# An antibody Fv against a Tannerella HicB family protein

The surface this Fv covers on its target, a HicB family protein from Tannerella, is a set of strands with exposed aromatic side chains, bordered by charged residues and a helix.

Target sequence: MTQIEIILERSKDFWWAYSTNVEGINGGGETEEAARREVLQCIELQKELGNLSAHETYKPVFHYAAVELCAY

Starting Fv: VH: QVQLQQSGPRLVRPSQTLSLTCAISGDILDKPGVYWSWIRQSPSRGLEWLGRTPRKSSGPNDYAVSVKSRITVNPDTSRNQFTLQLNSVTPEDTALYYCARAKKEGPLFILDYWGQGTLVTVSS VL: QSALTQPASVSGSPGQSITISCTGTSSYVGRYGFVTWYQQHPDKAPKVLLYYNTLRESGVSSRFSGSKSGNTASLTISGLQAEDQADYHCSSLNRYINFVFGGGTKLTVL

Computed backbone of the complex, before any changes:
């Protein structure tokens, strides 16, 4: 079982979801739930494209990003 | 307000080194979430990203492949500036040179502040 | 050739809508790629308009909108105005976080 580390980050009324350890795993949306859903769909797409193994189980692990004072 | 002020010579002879400086005001060179970059623009190639300040040590992706053997981008935190050095120039290096900030937005980097541009001519 | 292809020029009349295309591979524009659009007036540095294909930078008019279909990203300018006459560049990051630019599109407002 391979863990995919995913950062959830809010900026400018938009939510980002992106992996720090697996390239090409990104998502976003106007809500946290939409960002979570999109990044999970991105994992499935990468399996279909052959960039991730279709036969391996991947566990997404979500973390919230620290807020940057200059960004807000 | 972030401002990038460029300086350096505008005429360089073939085989010499092109050197440009970008001074930063309203921001700090050594902070997380940004890279400081050089871009050039010419009629034949359009906009062309050249490279960025390395973090702790040079990485394989800090410089564009087309110039990787000839380019160095050096940060100077004490003066809050960074430099471009491009060795062994030819007339093909004639272009309008920009420095720019590459700011992180989620998984992306965006060139959100640019210097005024320096037209460098490489000619005998 | 360039990893991102734009038309060399487009034109439109005031009040009309125009669309500028940016076509690349799936890694630059498709599901991997996130296109950023820059506007550049004569003798000025580029200014960011849109990022993440569709998000507007602060202070950018809602007349500027973006979309993506397949390997083509599009910038649409509605209610065309004289000050929209400029060069427009699409950009994307390659897999190694290096910027790639299209050849640019000159917009003429007739």
């Amino acid at each position: 079982m391979t863990q995919i580390e995913i950062i959830l980050e809010r900026s400018k009324d938009f939510w980002w979801a992106y992996s720090t350890n697996v390239e090409g795993i990104n998502g976003g949306g106007e809500t946290e739930e939409a960002a979570r859903r999109e990044v999970l769909q991105c994992i499935e797409l990468q399996k279909e494209l052959g960039n991730l193994s279709a036969h391996e189980t991947y566990k997404p692990v979500f973390h919230y990003a620290a807020v940057e004072l200059c960004a807000y | 307000q972030v401002q990038l002020q460029q300086s350096g010579p505008r005429l360089v002879r073939p085989s010499q080194t092109l050197s440009l400086t970008c001074a930063i005001s309203g921001d700090i060179l050594d902070k997380p979430g940004v890279y400081w970059s050089w871009i050039r623009q010419s009629p034949s190639r359009g906009l062309e990203w050249l490279g960025r300040t390395p973090r702790k040590s040079s990485g394989p992706n800090d410089y564009a492949v087309s110039v990787k053997s000839r380019i160095t981008v050096n940060p100077d935190t004490s003066r809050n500036q960074f430099t471009l050095q491009l060795n062994s120039v030819t007339p093909e290096d004639t272009a309008l040179y920009y420095c720019a900030r590459a700011k992180k937005e989620g998984p992306l980097f965006i060139l959100d502040y640019w210097g005024q541009g320096t037209l460098v001519t490489v000619s005998s | 050739q360039s990893a991102l292809t734009q038309p060399a020029s487009v034109s439109g009349s005031p009040g009309q809508s125009i669309t500028i295309s940016c076509t690349g591979t799936s890694s630059y524009v498709g599901r991997y790629g996130f296109v950023t659009w820059y506007q550049q007036h004569p003798d000025k540095a580029p200014k960011v308009l849109l990022y993440y294909n569709t998000l507007r930078e602060s202070g950018v008019s809602s007349r500027f909108s973006g979309s993506k279909s397949g390997n083509t990203a599009s910038l649409t300018i509605s209610g065309l105005q004289a000050e929209d006459q400029a060069d427009y560049h699409c950009s994307s990051l390659n897999r190694y976080i290096n910027f790639v630019f299209g050849g640019g599109t000159k917009l003429t407002v007739l």

All structures here are modelled, and all outcomes are computed from those models rather than measured. Numbering is sequential along each chain, not by an antibody scheme. Binder residues are marked VH or VL, and unmarked residues belong to the target.

At the outset, CDR-H3 lays VH Pro107 against Trp16, Tyr18 and Asn26, while VH Lys104 and VH Glu105 form salt bridges with Glu9 and Lys12. CDR-L2 covers Phe14 and Trp16, CDR-L1 reaches from Asn26 to Leu45 on the helix, and CDR-L3 meets Glu23. Each step modifies the parent, meaning the best design so far.

## Step 1: VH E105W/G106Y

In CDR-H3, VH Glu105 hydrogen-bonds to Ser11 and pairs with Lys12, while VH Gly106 grazes Glu9, Trp16 and Tyr18. Making both aromatic is predicted to diminish binding. No reliable pose emerges; the lost charge pair and the added bulk are both plausible causes.

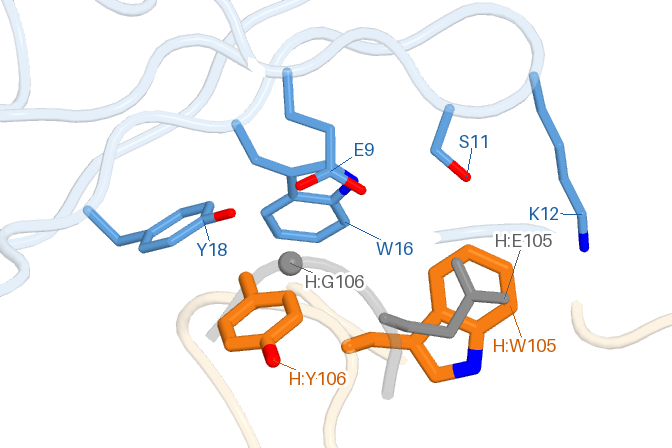
VH E105W/G106Y near Ser11, Lys12, Trp16 and Tyr18, with old side chains gray, new ones orange and target residues blue. Throughout, dashed lines are the polar contacts of just the one model drawn; the discussion ignores those that don't recur across predictions.

## Step 2: VH G106E and VL F34Y/R95L

VH Gly106 becomes acidic, VL Phe34 on Asn26 gains a hydroxyl, and VL Arg95 on Glu23 loses its charge. Predicted affinity decreases, and the Fv cannot be placed with confidence. A carboxylate near Glu9 may be unwelcome, as may removing a positive charge beside Glu23.

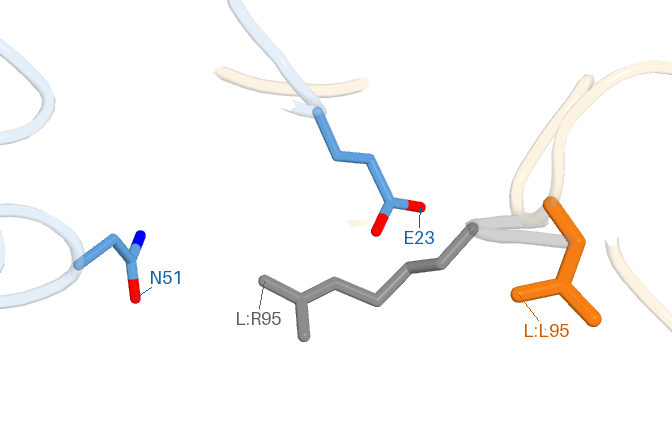
VL R95L near Glu23 and Asn51, with the variant laid onto the parent's pose.

## Step 3: VL R31L/Y51F/Y52F

VL Arg31 rests on Leu45, and framework VL Tyr51 on Trp16. VL Tyr52 covers Phe14 and Trp16 and hydrogen-bonds to Glu38 and the Gly28 backbone. The substitutions give a predicted loss, with no dependable pose. Phenylalanine cannot make those hydrogen bonds, so VL Y52F is a reasonable suspect.

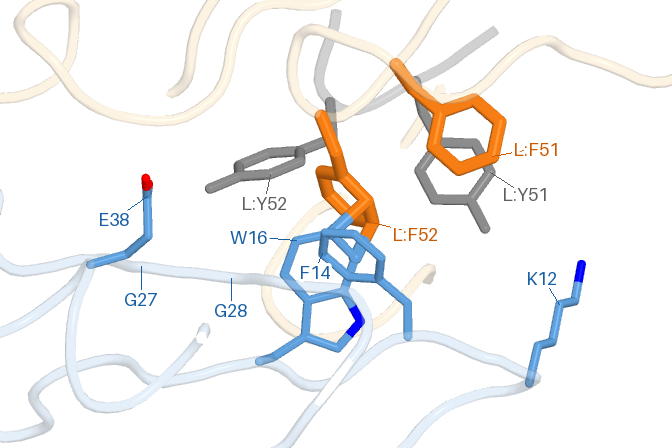
VL Y51F/Y52F beside Phe14, Trp16, Gly28 and Glu38.

## Step 4: VH G106M and VL Y32L/F34T

Methionine replaces VH Gly106, and CDR-L1 gives up the rings of VL Tyr32, on Gly24, and VL Phe34, on Asn26. Predicted affinity is essentially unchanged, so the parent stays. The pose, however, differs: VH Met106 lies against Glu38 and Gln41, VL Leu32 meets Tyr18, and VL Thr34 skims Asn26. This looks like an alternative fit of similar quality.

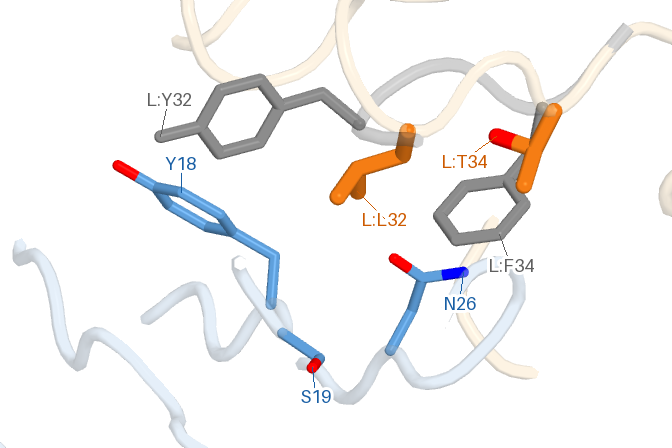
VL Y32L/F34T near Tyr18, Ser19 and Asn26, with the parent laid onto the new pose.

## Step 5: VL G30R/G33N/F34T

Within CDR-L1, VL Gly30 and VL Gly33 have no persistent target contact, and VL Phe34 leans on Asn26. Replacing them is predicted to boost binding greatly, and this variant becomes the parent.

The contacts do not explain the gain: VL Arg30 and VL Asn33 find no steady partner, and VL Thr34 only brushes Asn26. Replacing glycines may stiffen the loop, but no single substitution can take the credit.

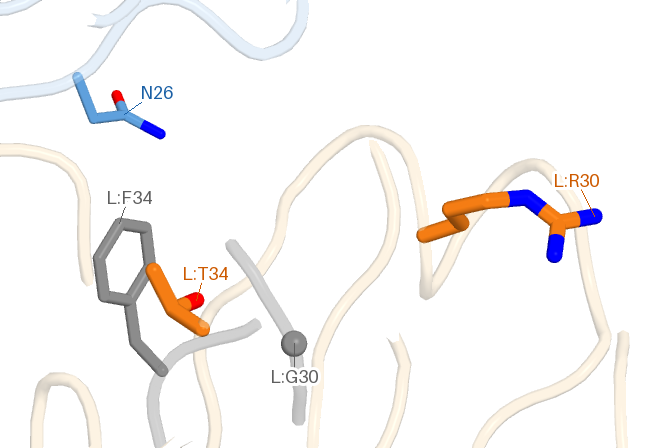
VL G30R/F34T shown with Asn26.

## Step 6: VH G106D and VL Y52K

VH Gly106 sits close to Glu9, and VL Tyr52 now contacts Trp16 and hydrogen-bonds to Glu38. Charging both positions brings a large predicted loss and leaves the pose uncertain. Lysine might pair with Glu38 but lacks a ring to cover Trp16, and aspartate may be repelled by Glu9.

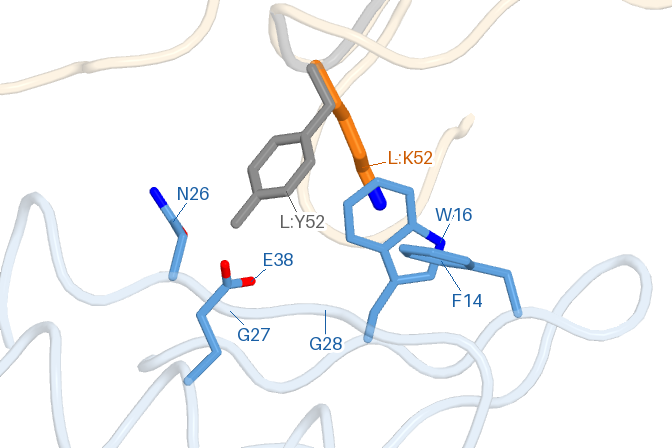
VL Y52K near Phe14, Trp16 and Glu38, with the variant laid onto the parent's pose.

## Step 7: VH R52K/K103E and VL N94L

VH Arg52 in CDR-H2, VH Lys103 in CDR-H3 and VL Asn94 in CDR-L3 all lack steady target contacts. Predicted affinity increases with their replacement, and all three substitutions are carried forward.

Of the new residues, only VL Leu94 reaches the target, grazing Glu23, but VH Glu105 now also packs against Lys12. The charge reversal at VH 103 may suit the nearby Lys12, or the changes may settle the loops indirectly.

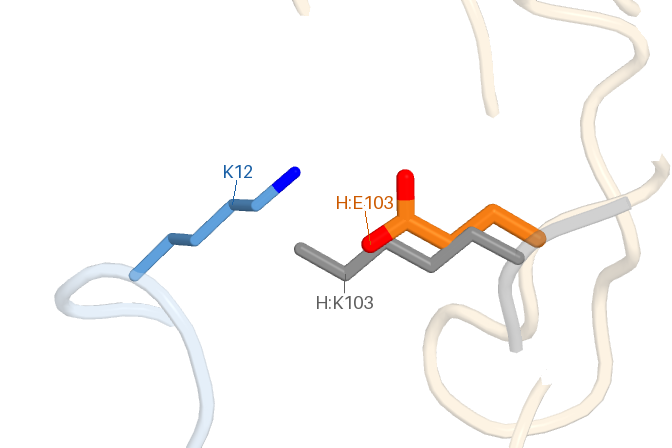
VH K103E shown with Lys12.

## Step 8: VH G106I and VL N33D

VH Gly106 still skims Glu9, Trp16 and Tyr18, and VL Asn33 now lightly touches Asn26. This pair is predicted to diminish binding sharply, and no trustworthy pose results. A branched side chain may not fit where glycine approaches the strands, though the new VL charge could also contribute.

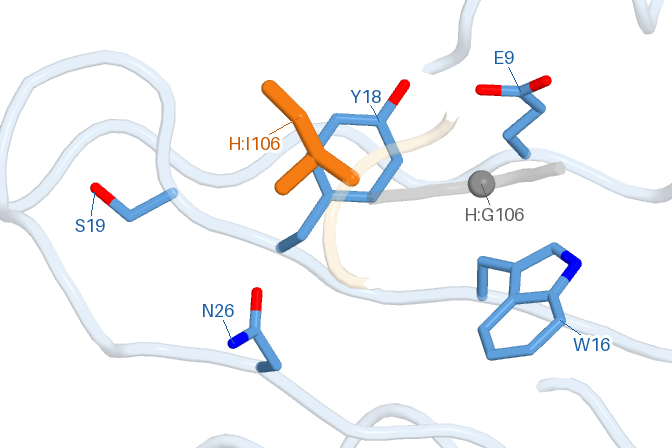
VH G106I near Glu9, Trp16 and Tyr18, with the variant laid onto the parent's pose.

## Step 9: VL R30K/R31F/L55Y

VL Arg30 has no steady partner, VL Arg31 grazes Leu49, and VL Leu55 in CDR-L2 covers Phe14 and Trp16. The result is a large predicted loss. In a different pose, VL Lys30 forms a salt bridge with Glu38, VL Phe31 is disengaged, and VL Tyr55 lies against Lys12. The new salt bridge apparently cannot repay leucine's lost hold on the aromatic patch.

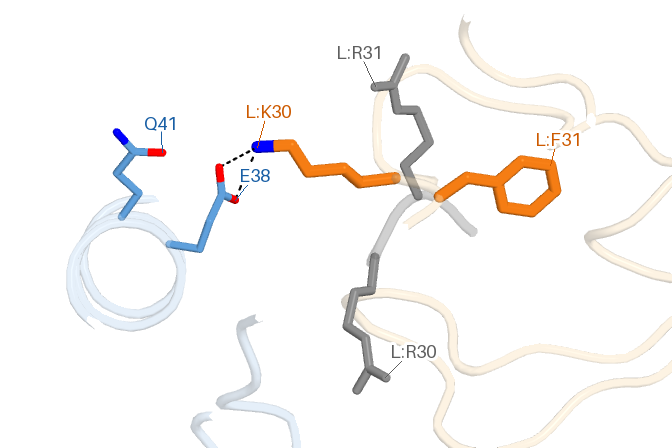
VL R30K/R31F near Glu38 and Gln41, with the parent laid onto the new pose.

## Step 10: VH L108Y and VL R30G/R31Y

VH Leu108 just reaches Trp16, VL Arg31 just reaches Leu49, and VL Arg30 has no lasting contact. Predicted affinity decreases steeply on substitution. VH Tyr108 packs against Trp16 and VL Tyr31 against Cys42 and Leu45, but the pose shifts, taking VH Pro107 off Asn26 and VL Arg95 off Glu23. The new packing seems to come at the expense of the existing fit.

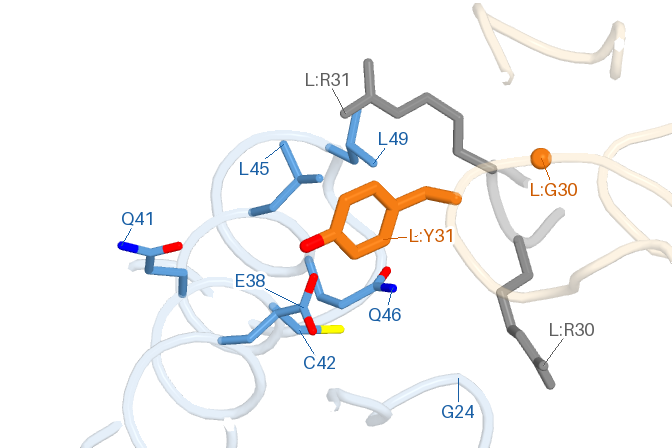
VL R30G/R31Y beside Cys42, Leu45, Gln46 and Leu49.

## Step 11: VH E105D and VL R30G/T34Y

VH Glu105 hydrogen-bonds to Ser11 and Trp16 and pairs with Lys12. Here it is shortened, while the unpartnered VL Arg30 reverts to glycine and VL Thr34, beside Asn26, becomes aromatic. The predicted loss is large, with no convincing pose. Shorter reach in CDR-H3 could matter, as could undoing much of step 5.

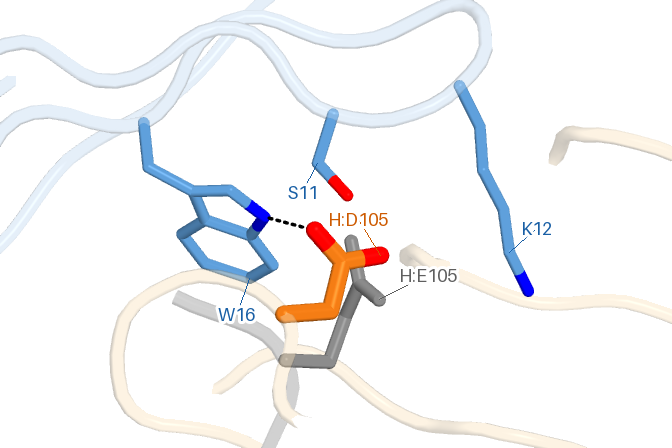
VH E105D beside Ser11, Lys12 and Trp16.

## Step 12: VH V34I and VL R30G/N33S

Neither VH Val34 in CDR-H1 nor VL Arg30 holds the target, and VL Asn33 only brushes Asn26. Changing them is predicted to diminish binding greatly. None of the replacements makes steady contact, yet the Fv shifts: VL Tyr32 moves onto Glu38, Gln41 and Cys42, and VL Leu55 leaves Trp16. These positions may act through loop shape.

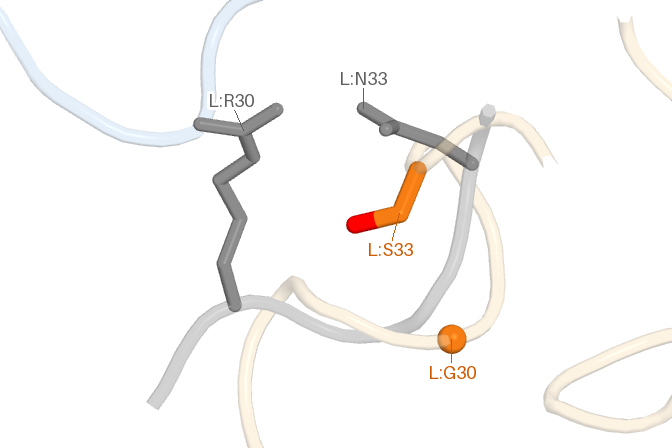
VL R30G/N33S with the parent laid onto the new pose and no target residue near enough to draw.

## Step 13: VH E105D and VL R30G/L94F

The substitutions at VH Glu105, on Ser11, Lys12 and Trp16, and at the free VL Arg30 recur, now with a ring replacing VL Leu94 near Glu23. Predicted affinity decreases markedly.

The pose is different. VH Asp105 keeps the hydrogen bonds but loses Lys12, and neither new VL residue engages the target. Glutamate's extra methylene may be needed for the salt bridge, although VL R30G accompanies every loss from step 10 to this one and may share the blame.

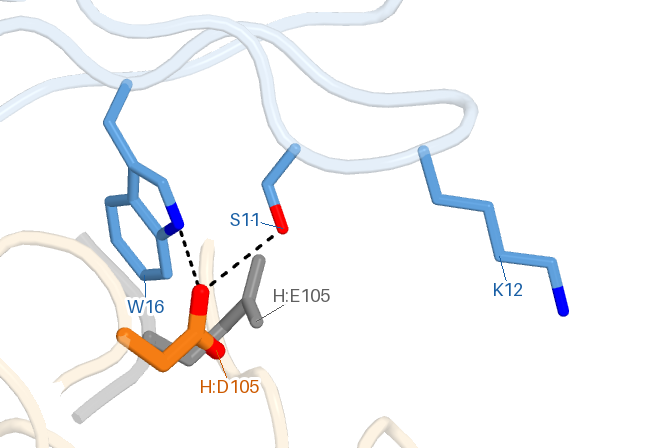
VH E105D shown with Ser11, Lys12 and Trp16.

## Step 14: VL R31Y/N33S

VL Arg31 and VL Asn33 make glancing contact with Leu49 and Asn26, respectively. Exchanging them gives a predicted loss. VL Tyr31 still only grazes Leu49, and VL Ser33 loses touch with Asn26. The ring seems to add little, while serine may be too short.

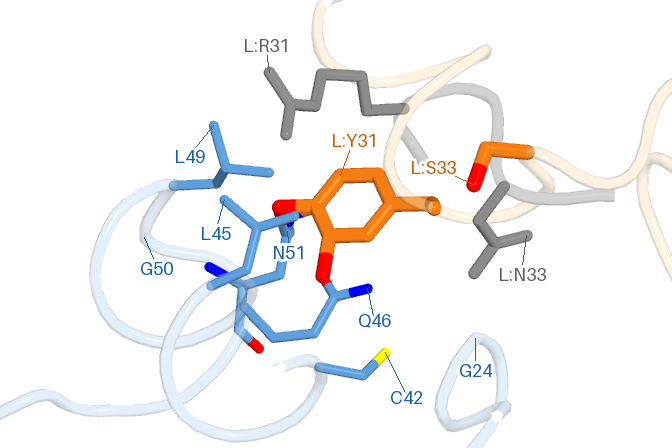
VL R31Y/N33S near Leu45, Gln46, Leu49 and Asn51.

## Step 15: VL N33M/T34Y/R95I

VL Asn33 and VL Thr34 both skim Asn26, and VL Arg95 rests against Glu23. A large predicted loss follows their replacement. The Fv docks differently, with VL Met33 disengaged and VL Ile95 on Leu45 and Gln46. VL Tyr34 covers Phe14 and Trp16 and hydrogen-bonds to the Gly28 backbone. That is the starting role of VL Tyr52, suggesting that the light chain has moved into a poorer register.

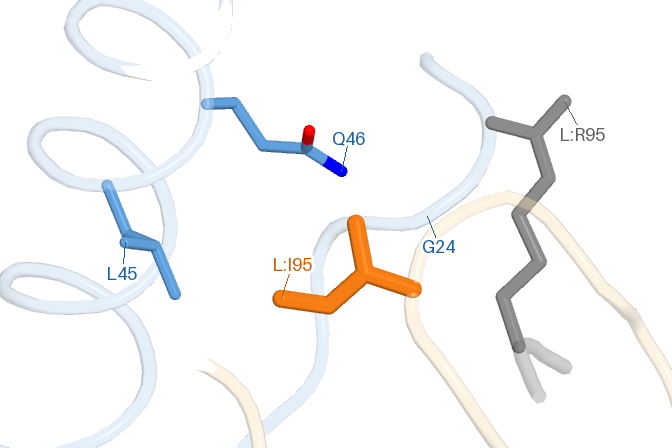
VL R95I near Gly24, Leu45 and Gln46, with the parent laid onto the new pose.

## Step 16: VL R30Q/T54Y

Neither VL Arg30 in CDR-L1 nor VL Thr54 in CDR-L2 contacts the target consistently. The pair yields a predicted gain and is kept in the new parent. VL Gln30 makes a backbone hydrogen bond to Gln46, and VL Tyr54 lies against Phe14. Either the link to the helix or the wider aromatic cover could be responsible, and a positive charge at VL 30 appears dispensable.

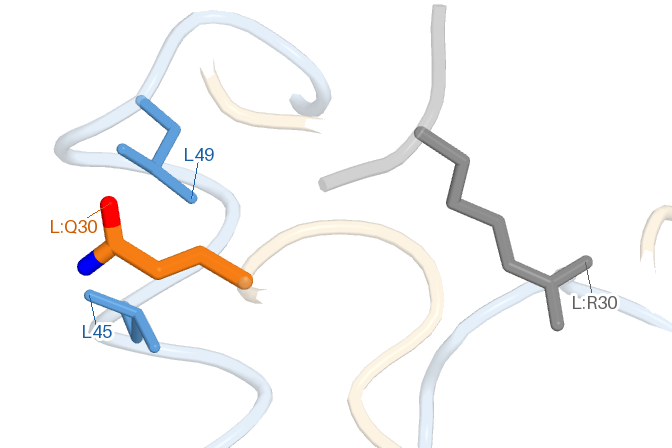
VL R30Q near Leu45 and Leu49, with the previous parent laid onto the new pose.

## Step 17: VL R31Y/Y32I/Y52I

VL Arg31 now makes a backbone hydrogen bond to Gln46 and contacts Asn51, while VL Tyr32 grazes Glu23 and Asn26. VL Tyr52 spans Phe14, Trp16, Gly27 and Gly28, hydrogen-bonding to Glu38 and the Gly28 backbone. The substitutions are predicted to diminish binding severely.

In a shifted pose, VL Tyr31 meets Gln41, Cys42 and Leu45, VL Ile32 meets Asn26 and Gly27, and VL Thr34 reaches Trp16. VL Ile52 keeps the aromatic contacts without the hydrogen bonds, and VL Tyr51 and VL Leu55 come off the patch. Those losses probably outweigh the added packing.

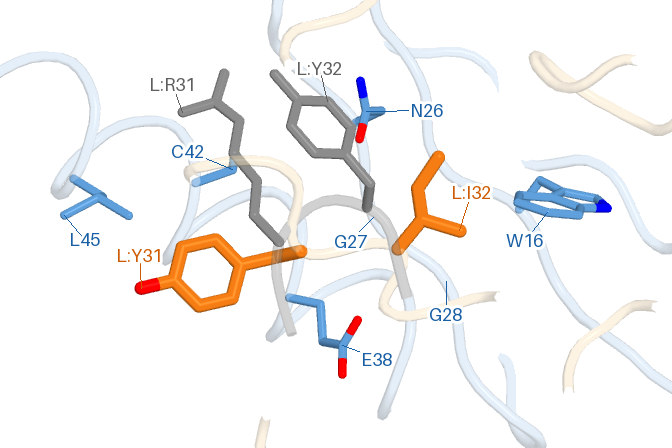
VL R31Y/Y32I near Asn26, Gly27, Cys42 and Leu45, with the parent laid onto the new pose.

## The resulting Fv: VH R52K/K103E and VL G30Q/G33N/F34T/T54Y/N94L

The best design is that of step 16, which builds on steps 5 and 7 and shows a large predicted gain over the start. Its interface is modelled with confidence and includes VL Ser27 against Leu49 and a hydrogen bond from VL Asn33 to Asn26.

Final Fv: VH: QVQLQQSGPRLVRPSQTLSLTCAISGDILDKPGVYWSWIRQSPSRGLEWLGKTPRKSSGPNDYAVSVKSRITVNPDTSRNQFTLQLNSVTPEDTALYYCARAEKEGPLFILDYWGQGTLVTVSS VL: QSALTQPASVSGSPGQSITISCTGTSSYVQRYNTVTWYQQHPDKAPKVLLYYNYLRESGVSSRFSGSKSGNTASLTISGLQAEDQADYHCSSLLRYINFVFGGGTKLTVL

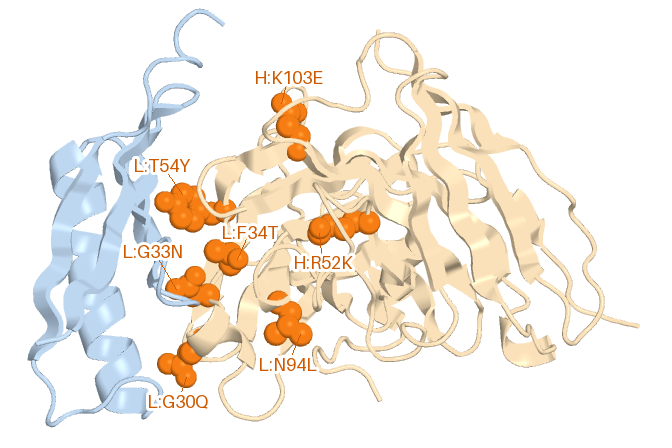
The whole final complex, with the target pale blue, the binder pale orange and side chains that differ from the start as orange spheres.

## What this target wants from a binder

The predictions favor hydrophobic cover over Phe14, Trp16 and Tyr18, supplied by VH Pro107, VL Leu55 and tyrosines at VL 51, 52 and 54. Tyrosine especially suits VL 52, where it combines packing with hydrogen bonds to Gly28 and Glu38. At the rim they favor complementary charge: VH Lys104 for Glu9, a full-length glutamate at VH 105 for Lys12, and VL Arg95 beside Glu23.

In CDR-L1, the preferred combination is glutamine at VL 30, arginine at VL 31, asparagine at VL 33 and a small threonine at VL 34, which lets the loop meet both Asn26 and the helix. Glycine remains the safest choice at VH 106, where only the methionine variant breaks even, and in another pose.

The predictions argue against returning glycine to VL 30, putting rings at VL 31 or 34, and gaining helix packing at the cost of contacts on the strands. Because every step combines substitutions, these preferences for individual positions remain inferences.